A nanobody on a redoxin: problems in interface chemistry

The target is NrdH-redoxin from Clostridium, a small protein of the family that passes electrons to ribonucleotide reductase. Its sequence is MVKVYSTPTCPWCVKAKSYLKSQNIEFEDLNVQEDLKAREEMLNLSKQSGVPVINVDGNIVVGFDKPAIDNLLLNK

The binder is a nanobody of 116 residues, and the one we start from reads QVQLQESGGGLVQAGGSLRLSCVASGRSIDDQEMVWFRQAPGKERKFVAAIYYARGLAAESVKGRFTISRDNAKNTVHLQMNSLKPEDTAVYYCHSSEYGSMVMYWGKGTQVTVSS

Structure prediction before any mutation:
Amino acid sequence: MVKVYSTPTCPWCVKAKSYLKSQNIEFEDLNVQEDLKAREEMLNLSKQSGVPVINVDGNIVVGFDKPAIDNLLLNK
Amino acid sequence: QVQLQESGGGLVQAGGSLRLSCVASGRSIDDQEMVWFRQAPGKERKFVAAIYYARGLAAESVKGRFTISRDNAKNTVHLQMNSLKPEDTAVYYCHSSEYGSMVMYWGKGTQVTVSS
Repeated sequence: MVKVYSTPTCPWCVKAKSYLKSQNIEFEDLNVQEDLKAREEMLNLSKQSGVPVINVDGNIVVGFDKPAIDNLLLNK
Repeated sequence: QVQLQESGGGLVQAGGSLRLSCVASGRSIDDQEMVWFRQAPGKERKFVAAIYYARGLAAESVKGRFTISRDNAKNTVHLQMNSLKPEDTAVYYCHSSEYGSMVMYWGKGTQVTVSS
């Protein structure tokens, strides 16, 4: 399961979600501006406060790091 | 360029209290998310508490014991730590970010040691 922690106006969050959609990858879109449980989860998992954060089956990617995302998703 | 300076750490007996301060220079923190993280020896850095404008959030392990607050006139964020336990021993880091981005800053940390 892929989770994306984002805020509505974050440009790199928009790019990350668009990339995942273009690769036909389903993901849970977690709005950490509105969902404080998701915000706390993101802060704990990523150990920092920036967005986007992408969780690919427990593997945390900070920022839209396309090579890291490709490695995790294509190795499945 | 933002610089963050923590202070208020030290040695305290279990059950005691400490008040940490983080003073920012270089820009106003009025529109920043301010976050405290902590790192115990040999462990990963963990979230403690965050504040964005007036909205506060605390980690479950410190909820009810720690309170985060901000004083925008002094460009300062505080962490009031009550009912301290030995497991609260760590270096506490002040962290600020432009909300909704990857632009962020870290302080150098202040040591908190809680003895039994």

Both chains are numbered sequentially from their first residue, so the nanobody numbers follow no antibody scheme. No binding is measured here: the structures are computed, and each verdict on binding rests on a predicted score for the interface.

The site poses a mixed chemical problem. One part is helical, with greasy L36 and L43 set among charged R39 and E40. The other is made of loops: T7 and C10, then V32 and Q33, then the run K47, Q48, S49, G50 and V51, where polar groups sit beside a nonpolar valine. A binder has to satisfy charge, cover grease and meet exposed backbone, all at once. In the starting model, framework residues F37, E44, R45 and W106 lie against K47 and Q48, the second CDR faces the helix, and the third CDR runs along the loops. This starting nanobody is the first baseline. A design that scores better replaces it, and otherwise the baseline stays.

Problem: The first design carries R55N and A58N in or beside CDR2, and G100D in CDR3. In the baseline, R55 hydrogen-bonds to the backbone of the target's Q33 and packs on L36, A58 only grazes E40, and G100 lies near T7, C10 and V51. Does the trio help?

Solution: It gives a predicted loss, and the baseline stays. N55 has no steady contact, N58 still only grazes E40, and D100 packs on C10. Nearby, Y99 leaves Q33, M102 leaves V51, and S101 loses its backbone pairing with V51. Asparagine is shorter than arginine and uncharged, which may be why the contacts at 55 vanish.

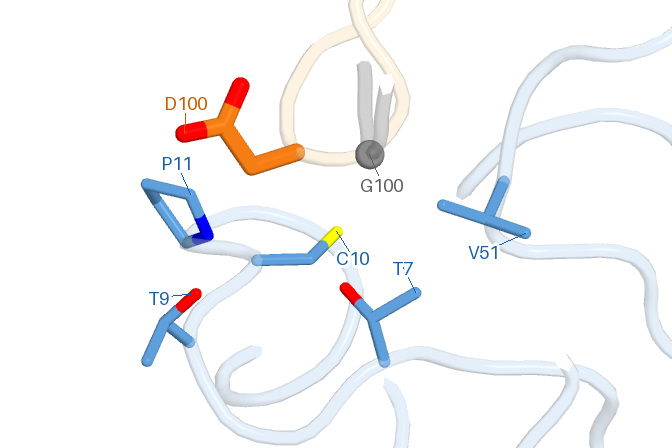
G100D in close-up, with the old side chain gray, the new one orange and target residues T7, T9, C10, P11 and V51 blue. In every panel, a dashed line is a polar contact in that particular model; only those that persist from model to model count as bonds in the text.

Problem: The next design makes R55E in CDR2, with H95N and Y99F in CDR3. R55 has the contacts just described, H95 hydrogen-bonds to both the side chain and the backbone of S49, and Y99 packs on T7 and Q33. What follows from the three together?

Solution: The modelled interface improves, and this design becomes the baseline. E55 keeps L36 but gives up the bond to Q33, N95 keeps only the bond to the S49 side chain, and F99 holds T7 and Q33 while adding R39. The wider contact of F99 may contribute, since phenylalanine is less polar than tyrosine, but the three substitutions are not separated.

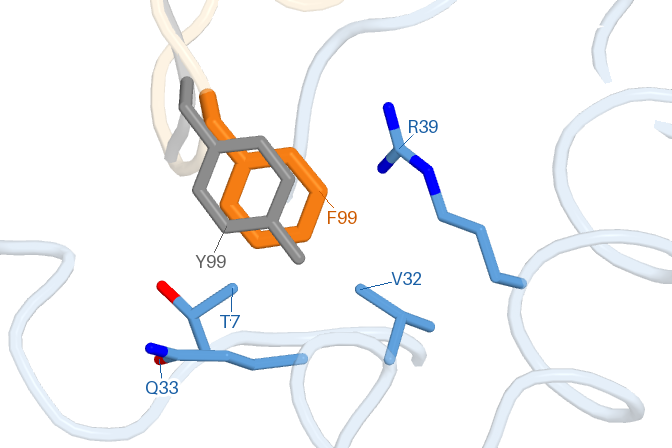
Y99F in close-up, with target residues T7, V32, Q33 and R39.

Problem: Now take L57F, A58V and G100S. L57, in CDR2, packs on R39 and E40 of the helix, while A58 and G100 make only slight contacts. Is more bulk on the helix an advantage?

Solution: The design is inferior by the score, and the baseline stays. Yet F57 reaches L36, R39, E40 and L43, and S100 hydrogen-bonds to T9 and packs on C10, with V58 still just grazing E40. The contacts do not explain this loss; a longer list of neighbours is not automatically a better predicted interface.

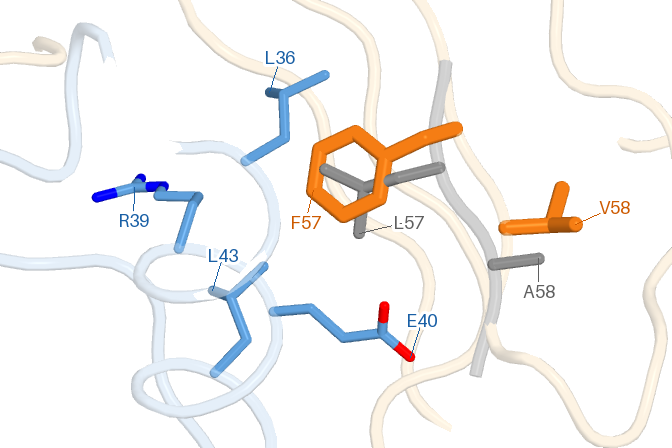
L57F and A58V in close-up, with target residues L36, R39, E40 and L43.

Problem: Four substitutions come together: V35A in CDR1, E55R in CDR2, and N95G and G100D in CDR3. V35 sits lightly against S49, E55 packs on L36, N95 hydrogen-bonds to S49, and G100 is near T7, C10 and V51. Can the interface absorb them?

Solution: The combination is predicted to be very damaging, and the baseline stays. The model no longer places the binder with confidence, so there are no new contacts to read. Glycine has no side chain with which to replace N95's bond to S49, one possible contributor among four.

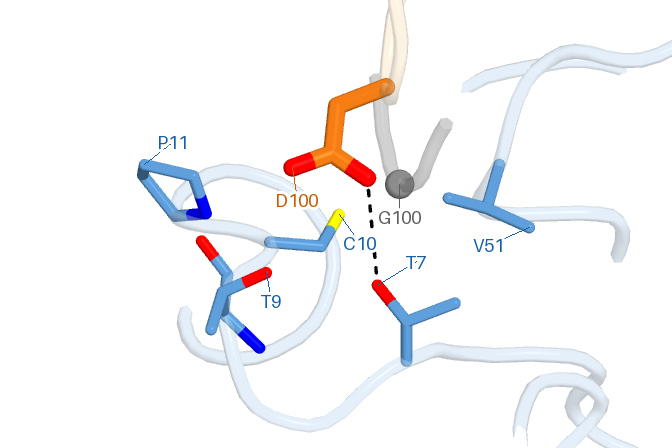
G100D in close-up, with target residues T7, T9, C10, P11 and V51.

Problem: This design has E55A, G100L and S101A. E55 packs on L36, G100 makes its light loop contacts, and S101 pairs backbone to backbone with V51. What does trimming two residues and enlarging a third do?

Solution: There is a large predicted loss, and the baseline stays. Again no reliable placement emerges, so the cause cannot be read from contacts. Leucine is far bulkier than glycine, and crowding at 100 is a reasonable suspicion, though not an isolated one.

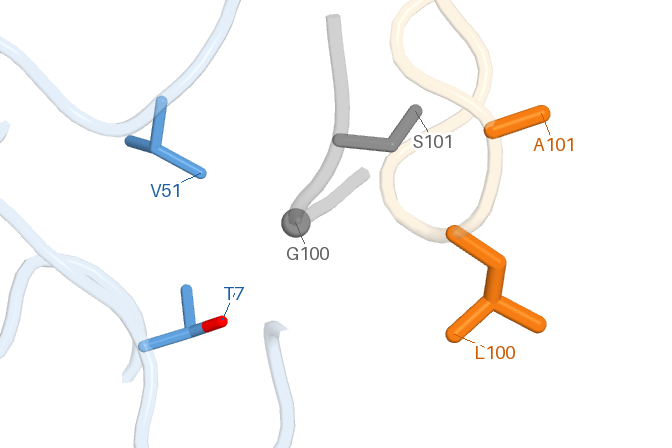
G100L and S101A laid onto the earlier design's pose, with target residues T7 and V51.

Problem: Only two substitutions are made here, L57Y and G100S. L57 packs on R39 and E40, and G100 has its usual slight contacts. Does a tyrosine suit the helix?

Solution: By the score this design is far inferior, and the baseline stays. The binder's position is again uncertain, which leaves the contacts silent. Tyrosine is larger and more polar than leucine and may fit this spot poorly, but G100S shares the blame.

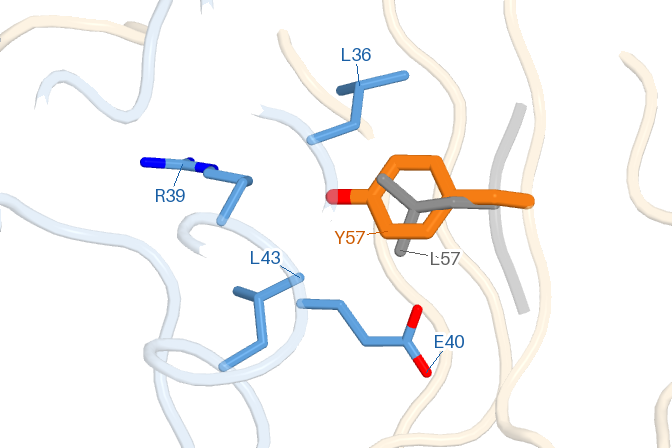
L57Y in close-up, with target residues L36, R39, E40 and L43.

Problem: Next come E33L in CDR1 and S97F in CDR3. E33 forms a salt bridge with R39, and S97 hydrogen-bonds to S49. Both polar links are exchanged for nonpolar side chains. Is that a fair trade?

Solution: The predicted gain is large, and the design becomes the baseline. L33 only brushes R39 and S49, but F97 packs on S49, G50 and V51. V35 now packs on L43, and Y52 both packs on and hydrogen-bonds to Q33. In exchange, F99 leaves R39, M102 leaves G50, and S101 loses its backbone pairing with V51. The likely benefit is the broad nonpolar face of F97 beside V51, though E33L came with it.

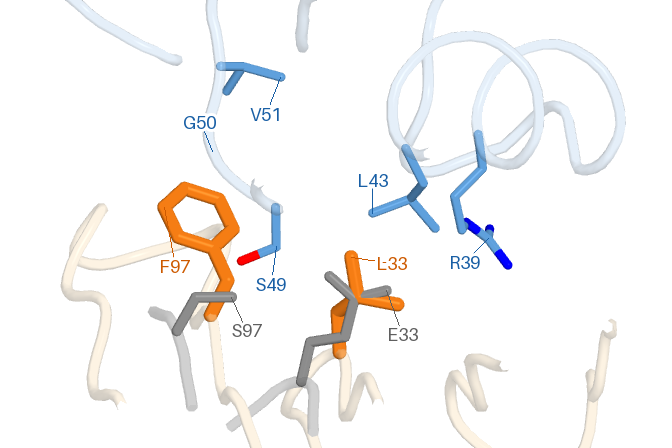
S97F and E33L in close-up, with target residues R39, L43, S49, G50 and V51.

Problem: F97Q and M102Y both fall in CDR3. F97 packs on S49, G50 and V51, and M102 packs on C10 and V51. Can a polar side chain stand in at 97 while an aromatic one moves to 102?

Solution: The modelled interface deteriorates badly, and the baseline stays. Q97 touches only S49, and Y102 turns up against W12 instead, while M104 gains Q48. Glutamine is polar and not aromatic, so it probably covers V51 less well.

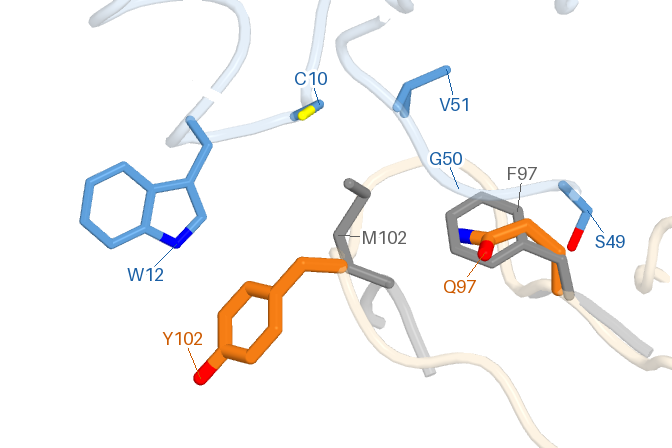
F97Q and M102Y in close-up, with target residues C10, W12, S49, G50 and V51.

Problem: Consider Y52R in CDR2 with N95D and F97Y in CDR3. Y52 hydrogen-bonds to Q33 and packs on Q33 and R39, N95 hydrogen-bonds to S49, and F97 covers S49, G50 and V51. Do these changes of charge and polarity hold?

Solution: They are predicted to be highly damaging together, and the baseline stays. No dependable arrangement is modelled. An arginine at 52 would bring positive charge towards the target's positive R39, a plausible source of trouble.

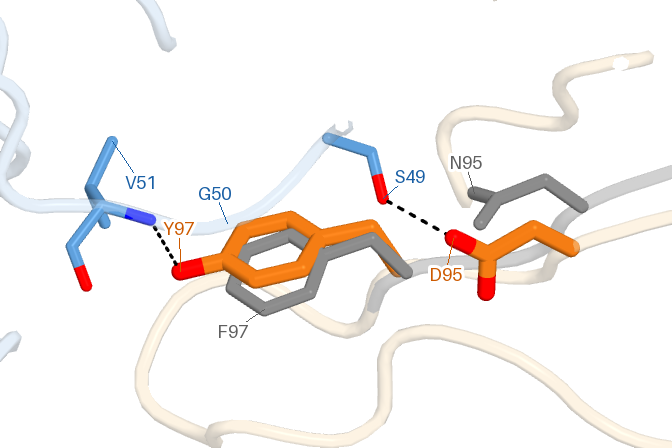
F97Y and N95D in close-up, with target residues S49, G50 and V51.

Problem: Three histidines enter at once: L57H, A58H and F97H. L57 packs on L36 and E40, A58 grazes E40, and F97 packs on S49, G50 and V51. Is histidine a workable compromise between ring and polar group?

Solution: The score falls far below the baseline's, and the baseline stays. H57 touches L36, R39 and E40, and H58 still only grazes E40. H97 hydrogen-bonds to the backbone of S49 and packs on S49 and G50, but loses V51. Elsewhere E55 packs on L36, M104 packs on Q48, and M102 swaps C10 and V51 for W12. Histidine is more polar than phenylalanine, which may suit V51 less.

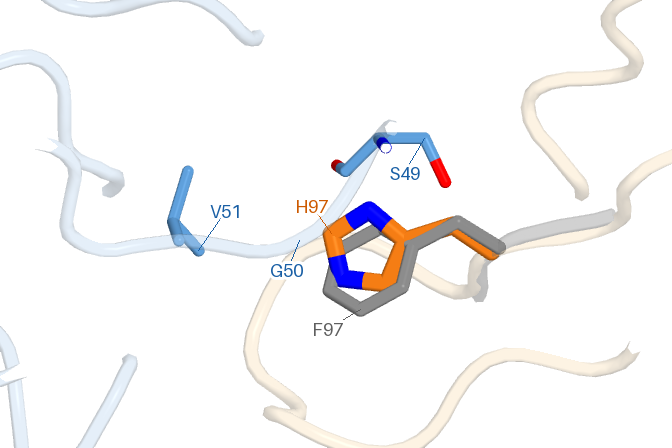
F97H in close-up, with target residues S49, G50 and V51.

Problem: This design has E55R, F97Y and F99I. E55 now forms a salt bridge with R39, F97 has its three loop contacts, and F99 packs on T7, V32 and Q33. What becomes of the site?

Solution: A severe predicted loss follows, and the baseline stays. R55 pairs with E34 instead, and I99 packs only on C10. Y97 hydrogen-bonds to S49 through its own backbone and to the backbone of V51 through its side chain, yet packs only on S49 and G50. F47 gains E40 and N95 gains the backbone of S49, while M102 moves from C10 and V51 to W12 and M104 leaves S49. Reversing the charge at 55 rules out the salt bridge with R39, a likely part of the cost.

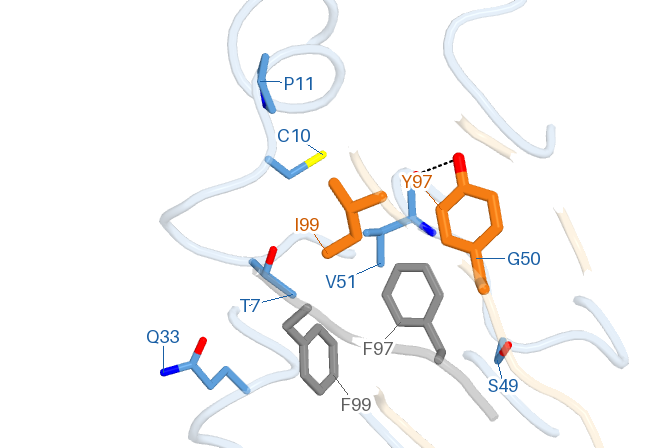
F97Y and F99I in close-up, with target residues T7, C10, P11, Q33, S49, G50 and V51.

Problem: Four substitutions follow: Q32H in CDR1, G56L in CDR2, and M102N and M104Q in CDR3. Q32 and G56 have no steady contact, M102 packs on C10 and V51, and M104 packs on S49. Should the methionines give way to amides?

Solution: The set is predicted to be advantageous, and it becomes the baseline. N102 hydrogen-bonds to the backbone of V51. Q104 hydrogen-bonds to Q48, S49 and the backbone of S49, and still packs on S49. H32 touches nothing steadily, L56 sits lightly by L36, and L57 gains R39. Amide side chains hydrogen-bond well where methionine does not, which probably suits this polar stretch.

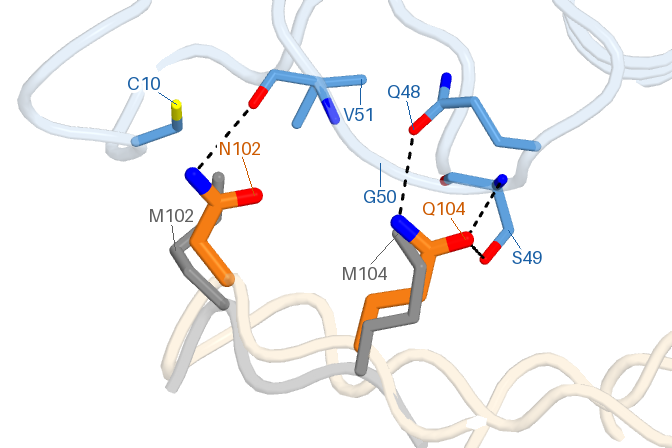
M104Q and M102N in close-up, with target residues C10, Q48, S49, G50 and V51.

Problem: F97L and E98D are neighbours in CDR3. F97 packs on S49, G50 and V51, and E98 has no steady contact. Must position 97 be aromatic?

Solution: The pair is predicted to be tolerated, with a score about level, and the baseline stays. L97 packs only on S49 and D98 touches nothing, while N102 adds packing on V51 and Q104 loses its packing on S49. Leucine is still nonpolar, which may be enough here.

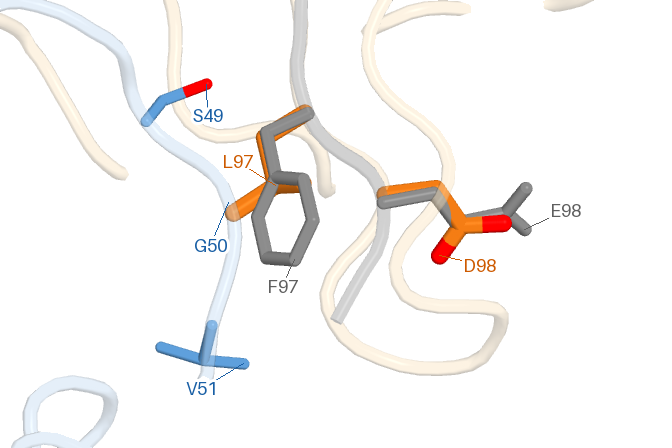
F97L and E98D in close-up, with target residues S49, G50 and V51.

Problem: D30G in CDR1, A54E in CDR2 and S101T in CDR3 all alter residues without steady target contacts. Does anything change?

Solution: Hardly: the score is about the same, and the baseline stays. The new residues touch nothing steadily either, which fits the flat result.

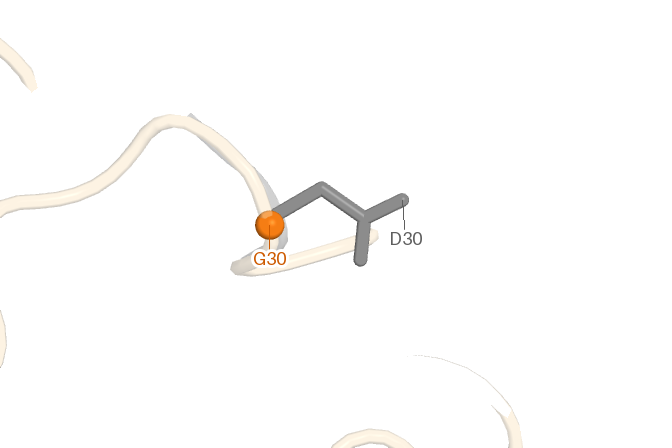
D30G in close-up, with no target residue near enough to be drawn.

Problem: Here H32F, Y52D, N95H and V103E are combined. H32 and V103 make no steady contact, Y52 hydrogen-bonds to Q33 and packs on Q33 and R39, and N95 hydrogen-bonds to S49. Can an acid replace the tyrosine?

Solution: Not in this company: the predicted loss is large, and the baseline stays. The model offers no trustworthy placement. Aspartate is small and lacks a ring, so it could hardly reproduce Y52's packing, but four substitutions are entangled.

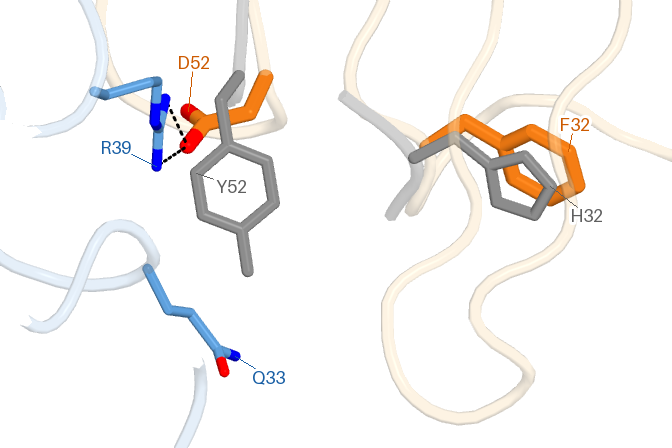
Y52D and H32F in close-up, with target residues Q33 and R39.

Problem: Y52I, L57I, F97M and F99P replace four contact residues. Y52 and F97 are as before, L57 packs on L36, R39 and E40, and F99 packs on T7, V32 and Q33. How much aromatic surface can go?

Solution: The design is far inferior by the score, and the baseline stays. I57 keeps all three of its neighbours, but I52 only skims R39, M97 keeps just S49, and P99 touches nothing steadily. N102 gains packing on V51. Three aromatic rings are lost at once, the probable weakness.

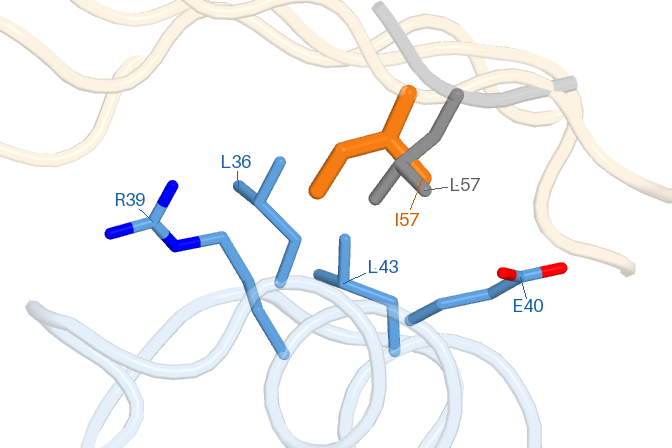
L57I in close-up, with target residues L36, R39, E40 and L43.

Problem: The substitutions are V35L in CDR1 and E55S, L56I and L57Y in CDR2. V35 packs on L43, E55 has its salt bridge with R39, L56 sits lightly by L36, and L57 packs on L36, R39 and E40. Does the helix contact survive?

Solution: It does not. The modelled interface deteriorates sharply, the binder settles in a different position, and the baseline stays. L35 packs on T9, S55 hydrogen-bonds to K21, I56 has no steady contact, and Y57 packs on P8, V14 and K17. Serine carries no charge to pair with R39, perhaps one reason the old position is abandoned.

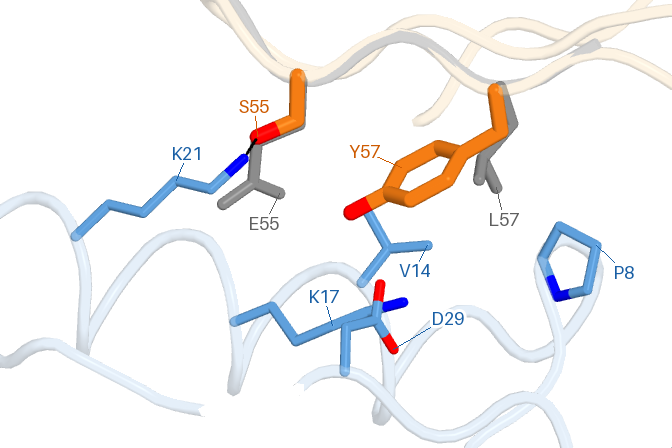
L57Y and E55S in close-up, with the old binder laid onto the new pose and target residues P8, V14, K17, K21 and D29.

The best design overall is therefore the one that introduced Q32H, G56L, M102N and M104Q on top of E33L, R55E, H95N, S97F and Y99F. It is predicted to be far superior to the start, and its sequence is QVQLQESGGGLVQAGGSLRLSCVASGRSIDDHLMVWFRQAPGKERKFVAAIYYAELLAAESVKGRFTISRDNAKNTVHLQMNSLKPEDTAVYYCNSFEFGSNVQYWGKGTQVTVSS

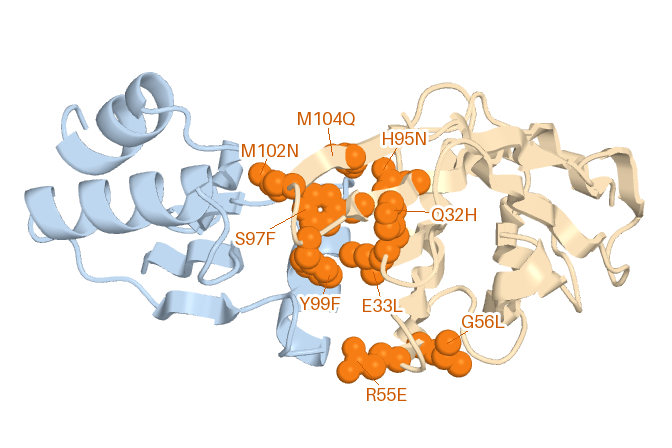
The whole final complex, with the target pale blue, the binder pale orange and the side chains that differ from the start shown as orange spheres.

What, then, does this target want from a binder? On the loop from S49 to V51, the predictions favor a nonpolar side chain at 97: phenylalanine arrives with a large gain and leucine holds level, while designs with glutamine, tyrosine, histidine or methionine there all fall far behind, always with other substitutions present. Beside it, amides at 102 and 104 look well suited to hydrogen bonding with Q48, S49 and the V51 backbone, and N95 is best kept for S49.

Facing the helix, glutamate at 55 suits positive R39, and designs that replace it with arginine, alanine or serine all lose heavily. Leucine at 57 is the safest choice, as every design that changes it scores worse, even when contacts are kept. Y52 and F99 supply aromatic packing around Q33, and no replacement tried at either does well since they settled into place. The salt bridge from E33 proves dispensable when E33L comes with S97F.

Avoid filling position 100: aspartate, serine and leucine appear there only in losing designs, though never alone. Positions 30, 54, 98 and 101 seem freer, judging by the level results. The framework contacts with K47 and Q48 are never altered directly, so keeping them is prudent rather than proven.